Student: A tyrosine on one of the target's helices stands out, with both long helices of the binder leaning on it. The target is a polymerase beta nucleotidyltransferase domain-containing protein from unclassified Halobacteriales, or possibly one domain of it.

Target sequence: MTSRGTTEHRRAAEAFAARARTALGDGIETIRLFGSVARGEATDESDVDLFITPRDSERATRLRELAYEVELAFAVPISLTIEPNLDGDHPFVAHVRETGVPLDG

Starting minibinder: GRLRRRLRRKIERFGEMLRRYYSAWAESDSGVSPEENLNFLLKQTPNFLDTMEVILAMAAATGELAEALAEEAAEQ

Co-folded model of the target and the binder:
């Protein structure tokens, strides 16, 4: 029973990554899962926390549209953090760089 | 209804993420200045507004907005 909630969250994360790469291809450098889903601590009330680095800002709207579609399909909320790269000095970005789970295979 | 709950969740999540960004900075000794931290936090506001605009545009295109308005009318 508990695995169903975390299973849907993980499936949603993977579906988002697949859809984003299908739609945008080389336009995405990285997609990383972080937060409670990445730690195996998700509940039914958890968001799917994703950090994504599009190669340019024009792709952000499409990524948000894809997140909306996945939220509807899987009935789980998605929280996107969109940044230009993982090289930033901010400690939050460093945390994602060091501990986030890559979703590109 | 459903759209109202989704929008509320996004608002609550934005607040929580700002707290996480701030806490990550406050609990670190990264050398990132208070001004640099503030700039990082401030750029999250346009990102949140863009997210809300997309949700509303998609809700309108899919009929979810019409459903939400009908639910509001029925509640009054």
């Amino acid at each position: 029973m508990t695995s169903r909630g975390t299973t849907e969250h993980r499936r949603a994360a993977e579906a988002f990554a697949a859809r984003a790469r299908t739609a945008l291809g080389d336009g995405i450098e990285t997609i990383r899962l972080f937060g409670s889903v990445a730690r195996g601590e998700a509940t039914d009330e958890s968001d799917v926390d994703l950090f994504i680095t599009p190669r340019d800002s024009e792709r952000a709207t499409r990524l948000r549209e894809l997140a909306y579609e996945v939220e509807l399909a899987f009935a789980v909320p998605i929280s996107l953090t969109i940044e230009p790269n993982l090289d930033g000095d901010h400690p939050f970005v460093a945390h994602v760089r060091e501990t986030g789970v890559p979703l590109d295979g | 209804g459903r759209l109202r709950r989704r929008l509320r969740r996004k608002i609550e999540r934005f607040g929580e993420m700002l707290r996480r960004y701030y806490s990550a900075w406050a609990e670190s000794d990264s050398g990132v200045s208070p001004e640099e931290n503030l700039n990082f936090l401030l750029k999250q506001t346009p990102n949140f507004l863009d997210t809300m605009e997309v949700i509303l545009a998609m809700a309108a295109a899919t009929g979810e907005l019409a459903e939400a308005l009908a639910e509001e009318a029925a509640e009054q």

How do they fit together?

Tutor: That is the target's Tyr68, touched by binder Arg6, Ile55 and Met58. The site also includes acidic residues and a largely nonpolar patch from His90 to Val93. All structures here are modelled, and their effects on binding are computed, not measured. Each step is compared with the working design, the best so far, and only changes with a predicted gain are kept.

Student: What happens with K10R and N37H in the binder?

Tutor: They give a predicted loss. In the first helix, Arg10 preserves the lysine's salt bridge to target Glu71 and hydrogen bond to the Ile78 backbone. In the second, His37 bonds to target His90 as asparagine does. The cost may lie elsewhere: binder Lys43 loses its salt bridge to target Glu83, and binder Tyr21 its bond to Thr81.

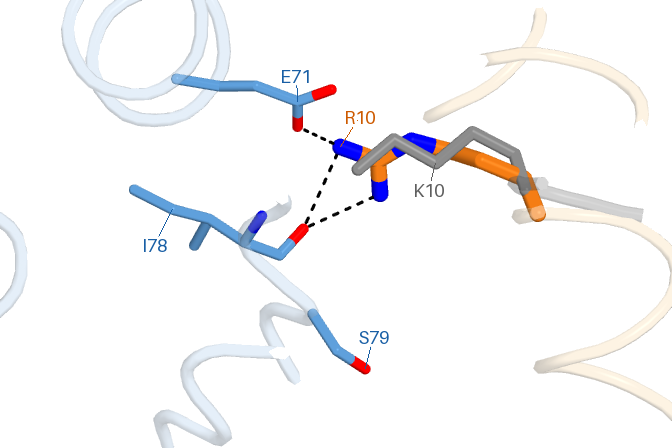
K10R beside Glu71, Ile78 and Ser79, with the old side chain gray, the new one orange and target residues blue. The close-ups each come from a single predicted structure, whose polar contacts are dashed; some don't hold up in repeat predictions, and the text doesn't count them.

Student: And R9G with K10F?

Tutor: That pair is predicted to bind far worse. Arg9 rests on target Pro77 and Lys10 holds Glu71 and Ile78, but neither replacement keeps a steady contact. Removing positive charges beside an acidic surface probably hurts, and glycine may loosen the helix.

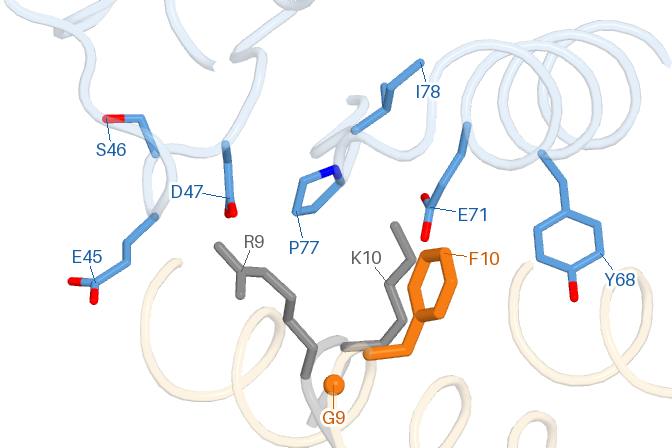
R9G and K10F with target Asp47, Tyr68, Glu71, Pro77 and Ile78.

Student: Suppose K10R comes with E64R.

Tutor: A large predicted loss, with no reliable placement of the binder. Originally Lys10 pairs with target Glu71, and binder Glu64, in the third helix, grazes Tyr68. The new contacts are too uncertain to explain the result.

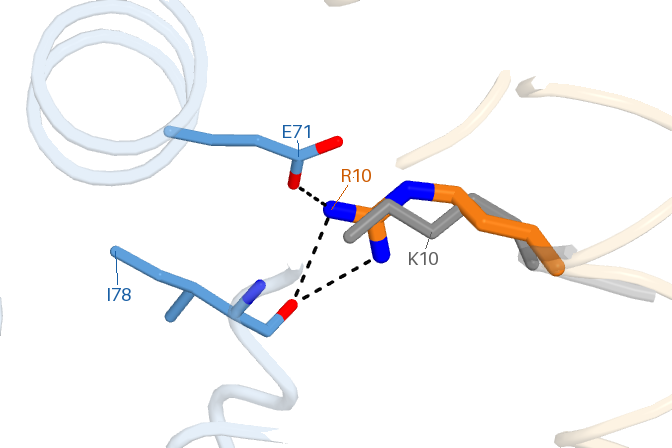
K10R near target Glu71 and Ile78.

Student: How about V32K and V54S?

Tutor: Binding is predicted to be much worse, and again the pose is uncertain. Val32, in a binder loop, lies against target Asp89 and Pro91, while Val54, in the second helix, lies against Arg64 and Glu65. Polar replacements could spoil that packing, but this is only a guess.

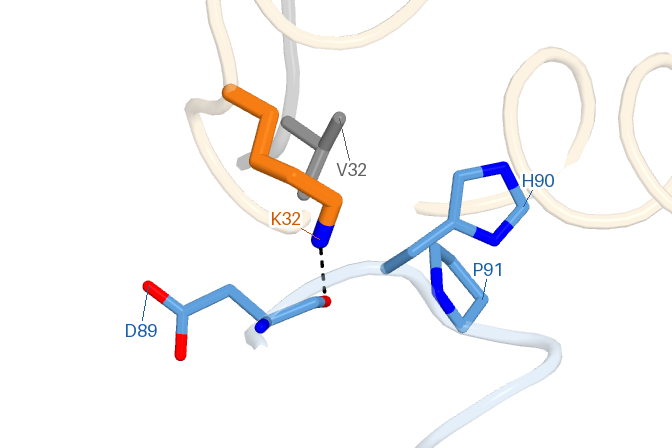
V32K alongside target Asp89, His90 and Pro91.

Student: What do A26K and N47E do?

Tutor: They bring a predicted gain and enter the working design. In the second helix, Asn47 only brushes target Arg64 and Ile82, whereas Glu47 forms a salt bridge with Arg64. Position 26 has no steady target contact before or after. The new charge pair is the likelier cause, though neither change appears alone.

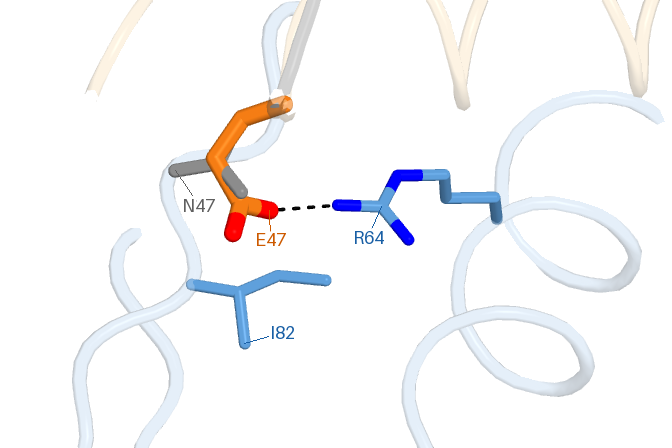
N47E next to target Arg64 and Ile82.

Student: Then E16R and P46E?

Tutor: Predicted binding is essentially unchanged, so neither is kept. These positions, in the first and second helices, make no lasting contact with the target in either form, which fits the result.

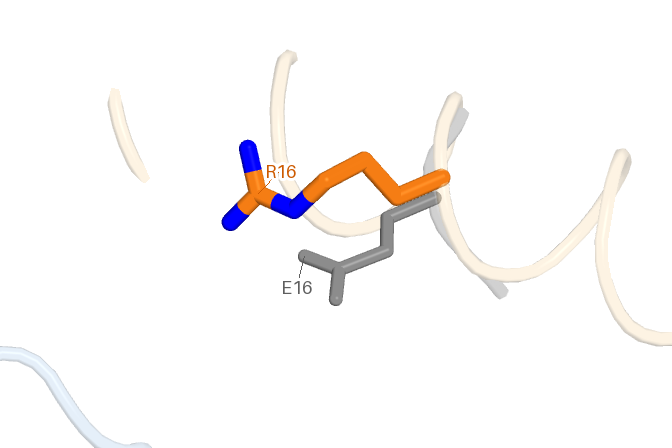
E16R, with no target residue near enough to draw.

Student: What about W25N with S28Y?

Tutor: The predicted loss is large. Trp25, in the first helix, lightly touches target His90 and Pro91, and Ser28, in the following loop, sits against Pro91. Both replacements lose touch, and binder Lys43 loses its salt bridge to Glu83. Perhaps the original residues shape this turn to fit the proline.

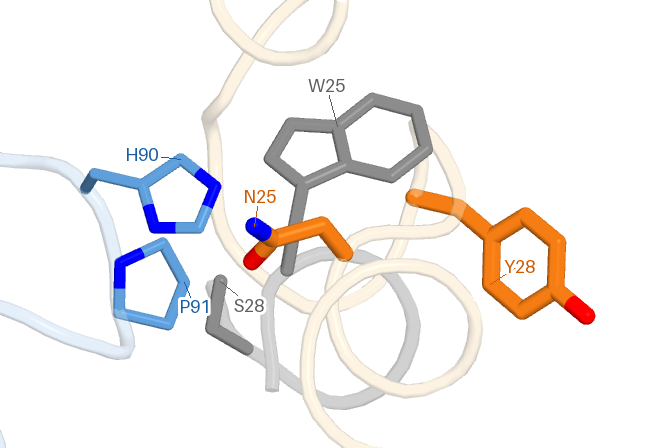
W25N and S28Y by target His90 and Pro91, with the old binder laid onto the new pose.

Student: How do V32A and M58R fare?

Tutor: They are predicted to bind worse. Ala32 gives up the valine's contact with target Asp89 and just skims Pro91. Met58, in the second helix, spans target Glu65, Tyr68 and Glu69, while Arg58 lies on Tyr68 and Leu72 without pairing with either glutamate. Nearby acids do not guarantee an arginine a salt bridge.

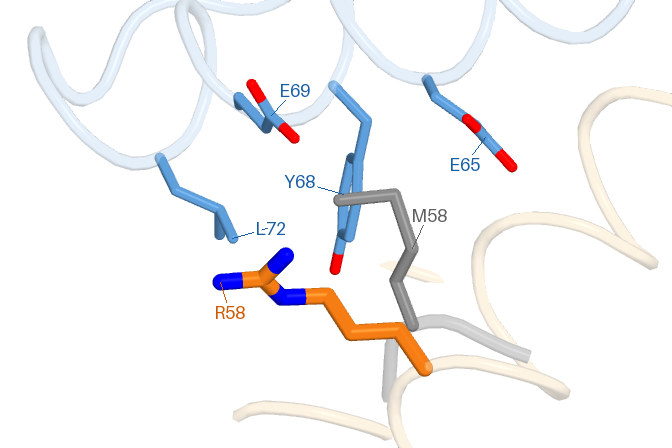
M58R among target Glu65, Tyr68, Glu69 and Leu72.

Student: And A24M together with T62S?

Tutor: This step yields a predicted gain, and both changes are carried forward. Ala24, in the first helix, touches target Pro91 and Phe92. The longer, flexible methionine keeps these and reaches His95, and binder Phe40 now meets Phe92 too. Position 62 has no steady target contact either way, so fuller nonpolar packing is a plausible, though unproven, explanation.

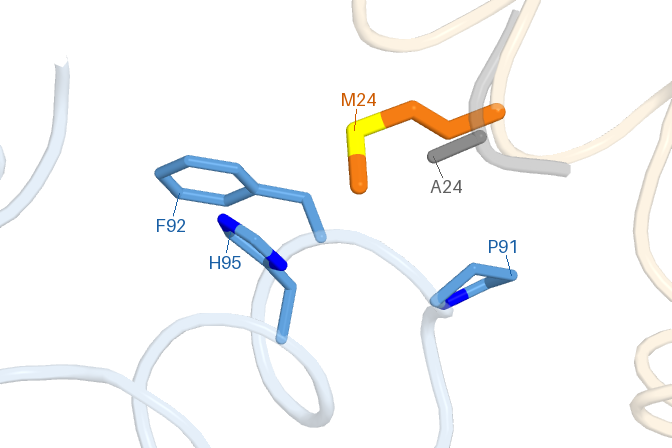
A24M against target Pro91, Phe92 and His95.

Student: What follows from S30A and V54A?

Tutor: Far worse predicted binding. In the loop, Ala30 loses the serine's contact with target Pro91. Ala54 touches Tyr68 instead of Arg64 and Glu65, and binder Thr51 loses its hydrogen bond to Arg64. The valine may help seat the second helix against the target.

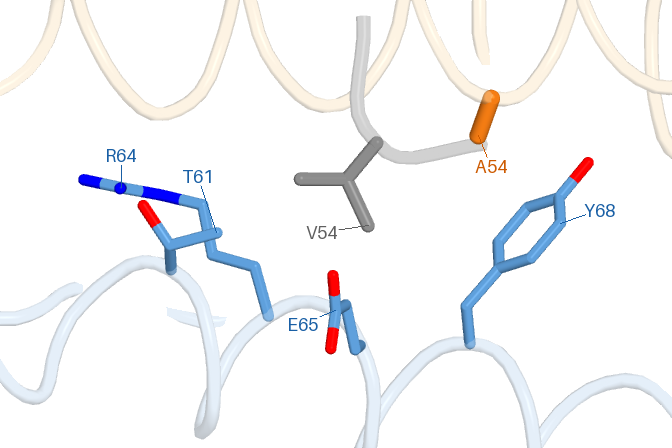
V54A with target Thr61, Arg64, Glu65 and Tyr68.

Student: What if P46E is paired with A68S?

Tutor: The pair is predicted to bind better and joins the working design. Neither binder position 46 nor 68, in the third helix, steadily touches the target before or after. Elsewhere, binder Met17 gains contact with target Phe92, Lys43 bonds to the Ile82 backbone, and Gln44 to Glu83. Removing a proline might relax the second helix, but P46E with E16R shows no predicted gain, so it cannot simply take the credit.

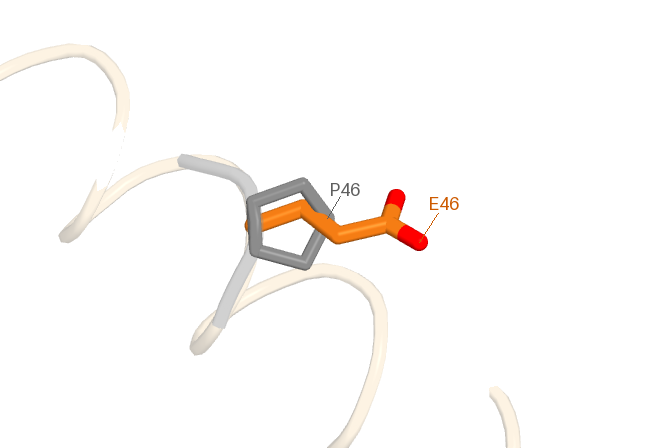
P46E, with no target residue within drawing range.

Student: How about F40K and V54T?

Tutor: Together they cause a large predicted loss. Phe40, in the second helix, covers target His90, Phe92 and Val93. Lys40 keeps His90 and gains a salt bridge to Glu83 but leaves the nonpolar pair, and binder Met17 and Tyr21 also come off Phe92. Thr54 keeps the valine's contacts, though it is more polar. A new salt bridge seems a poor trade for that nonpolar cluster.

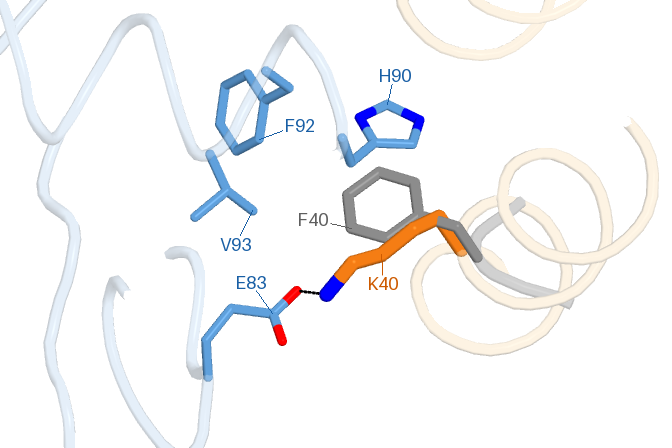
F40K near target Glu83, His90, Phe92 and Val93.

Student: And K10Y with M58H?

Tutor: The design is predicted to bind worse. Tyr10 lies against target Tyr68 and hydrogen-bonds to Glu71, but lacks the lysine's salt bridge and bond to Ile78. Binder Arg13 takes over both roles, while Arg9 loses its links to target Glu45 and Asp47. His58 retains only Tyr68 among the methionine's partners. Either change could be responsible.

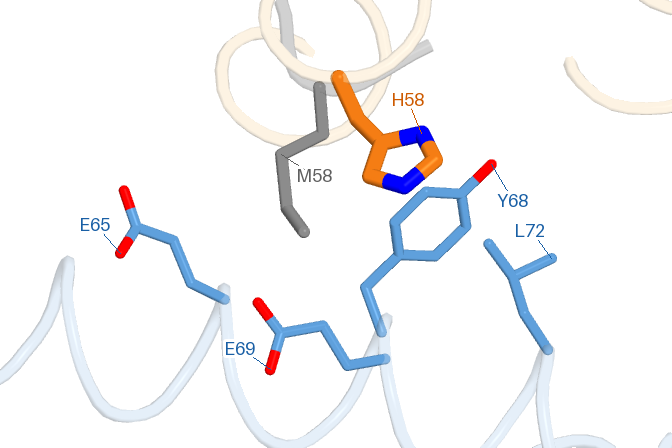
M58H beside target Glu65, Tyr68, Glu69 and Leu72.

Student: What comes of R13L and E64M?

Tutor: A predicted loss. In the first helix, Leu13 touches target Asp47 and Pro77 but cannot make the arginine's salt bridge to Asp49, which binder Arg20 picks up. Binder Glu64 hydrogen-bonds to target Tyr68 in the working design, whereas methionine only grazes Tyr68 and Leu72. Both changes remove polar interactions that nonpolar contact apparently fails to replace.

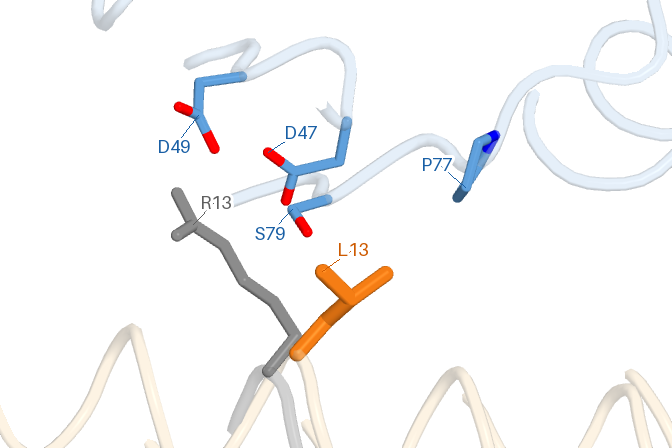
R13L with target Asp47, Asp49, Pro77 and Ser79.

Student: What about K10E and V54L?

Tutor: These are predicted to bind much worse. Glu10 puts a negative charge beside target Glu71, turning attraction into likely repulsion, and loses the bond to Ile78. Leu54 still contacts target Arg64 and Glu65. The charge reversal is the clearer suspect, but every step replacing Val54 gives a large predicted loss, so its shape may matter too.

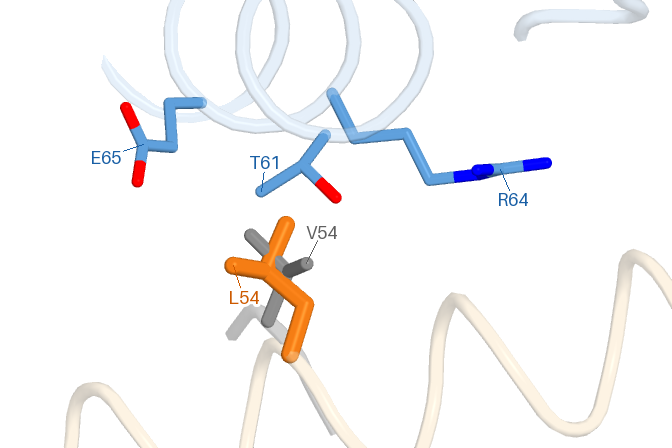
V54L against target Thr61, Arg64 and Glu65.

Student: How do F40N and Q44Y turn out?

Tutor: They lead to a predicted loss. Asn40 scarcely reaches target His90 and leaves Phe92 and Val93. A turn along the helix, Tyr44 keeps the glutamine's hydrogen bond to target Glu83 and adds packing on Thr81 and Glu83. As with F40K, binder Met17 comes off Phe92, suggesting that the ring at position 40 supports neighbouring contacts.

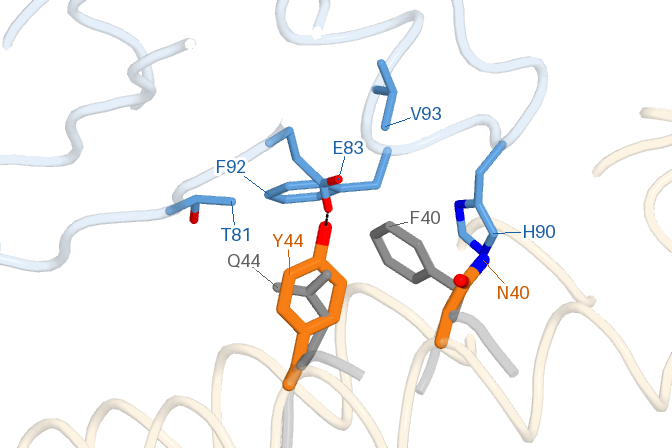
F40N and Q44Y with target Thr81, Glu83, His90, Phe92 and Val93.

Student: And L3V with M24Y?

Tutor: Predicted binding gets worse. Tyr24 keeps the methionine's contacts with target Pro91, Phe92 and His95, and adds a hydrogen bond to His95. Near the start of the first helix, Val3 loses the leucine's light touch on target Tyr68, while binder Glu64 stops packing on Tyr68 and Arg6 leaves Leu72. Those losses may outweigh the new bond, or the rigid ring may fit less well.

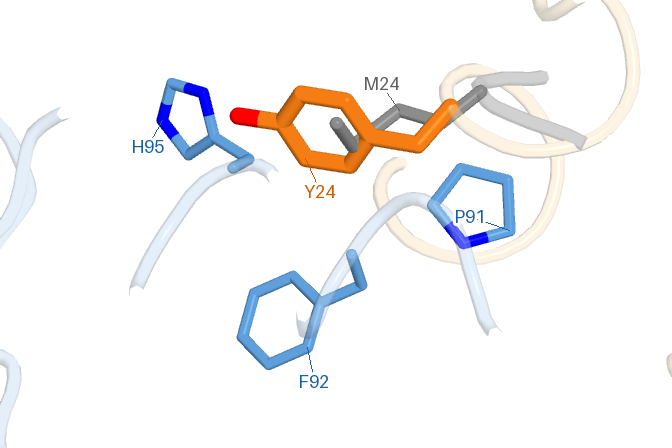
M24Y beside target Pro91, Phe92 and His95.

Student: Which design comes out best overall?

Tutor: The one carrying A24M, A26K, P46E, N47E, T62S and A68S. It is predicted to bind far better than the start, with a confidently modelled interface.

Final sequence: GRLRRRLRRKIERFGEMLRRYYSMWKESDSGVSPEENLNFLLKQTEEFLDTMEVILAMAAASGELAESLAEEAAEQ

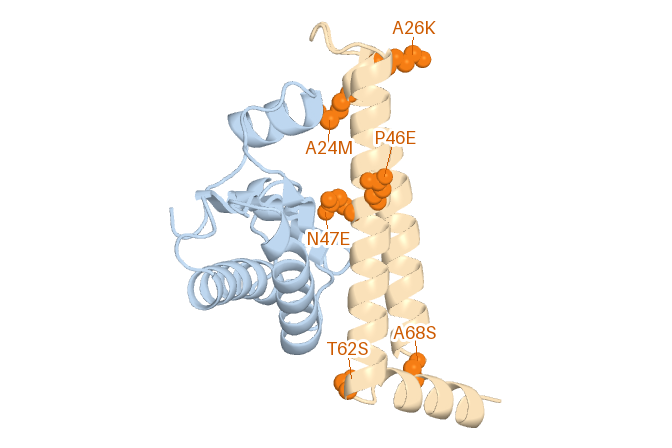
The whole final complex, with the target pale blue, the binder pale orange and side chains that differ from the start as orange spheres.

Student: So what does this target want from a binder?

Tutor: The predictions favor positive side chains along the first helix, facing the target's acids: Arg9 toward Asp47, Lys10 toward Glu71 and Arg13 toward Asp49. The second helix pairs binder Glu47 and Thr51 with target Arg64, and binder Lys43 and Gln44 with Glu83.

Over the target's stretch from His90 to His95, they favor nonpolar cover from binder Met17, Tyr21, Met24 and an aromatic Phe40, with small serines at 28 and 30 against Pro91. Along the target helix bearing Tyr68, they favor a compact Val54, nonpolar Ile55 and Met58, and hydrogen bonds to the tyrosine from binder Arg6 and Glu64.

They argue against an acid at binder position 10, where even arginine appears only in steps with predicted losses, and against polar residues at 40 or replacing Val54, Val32 or Met58. Because the changes come in pairs, each preference for a single position remains an inference.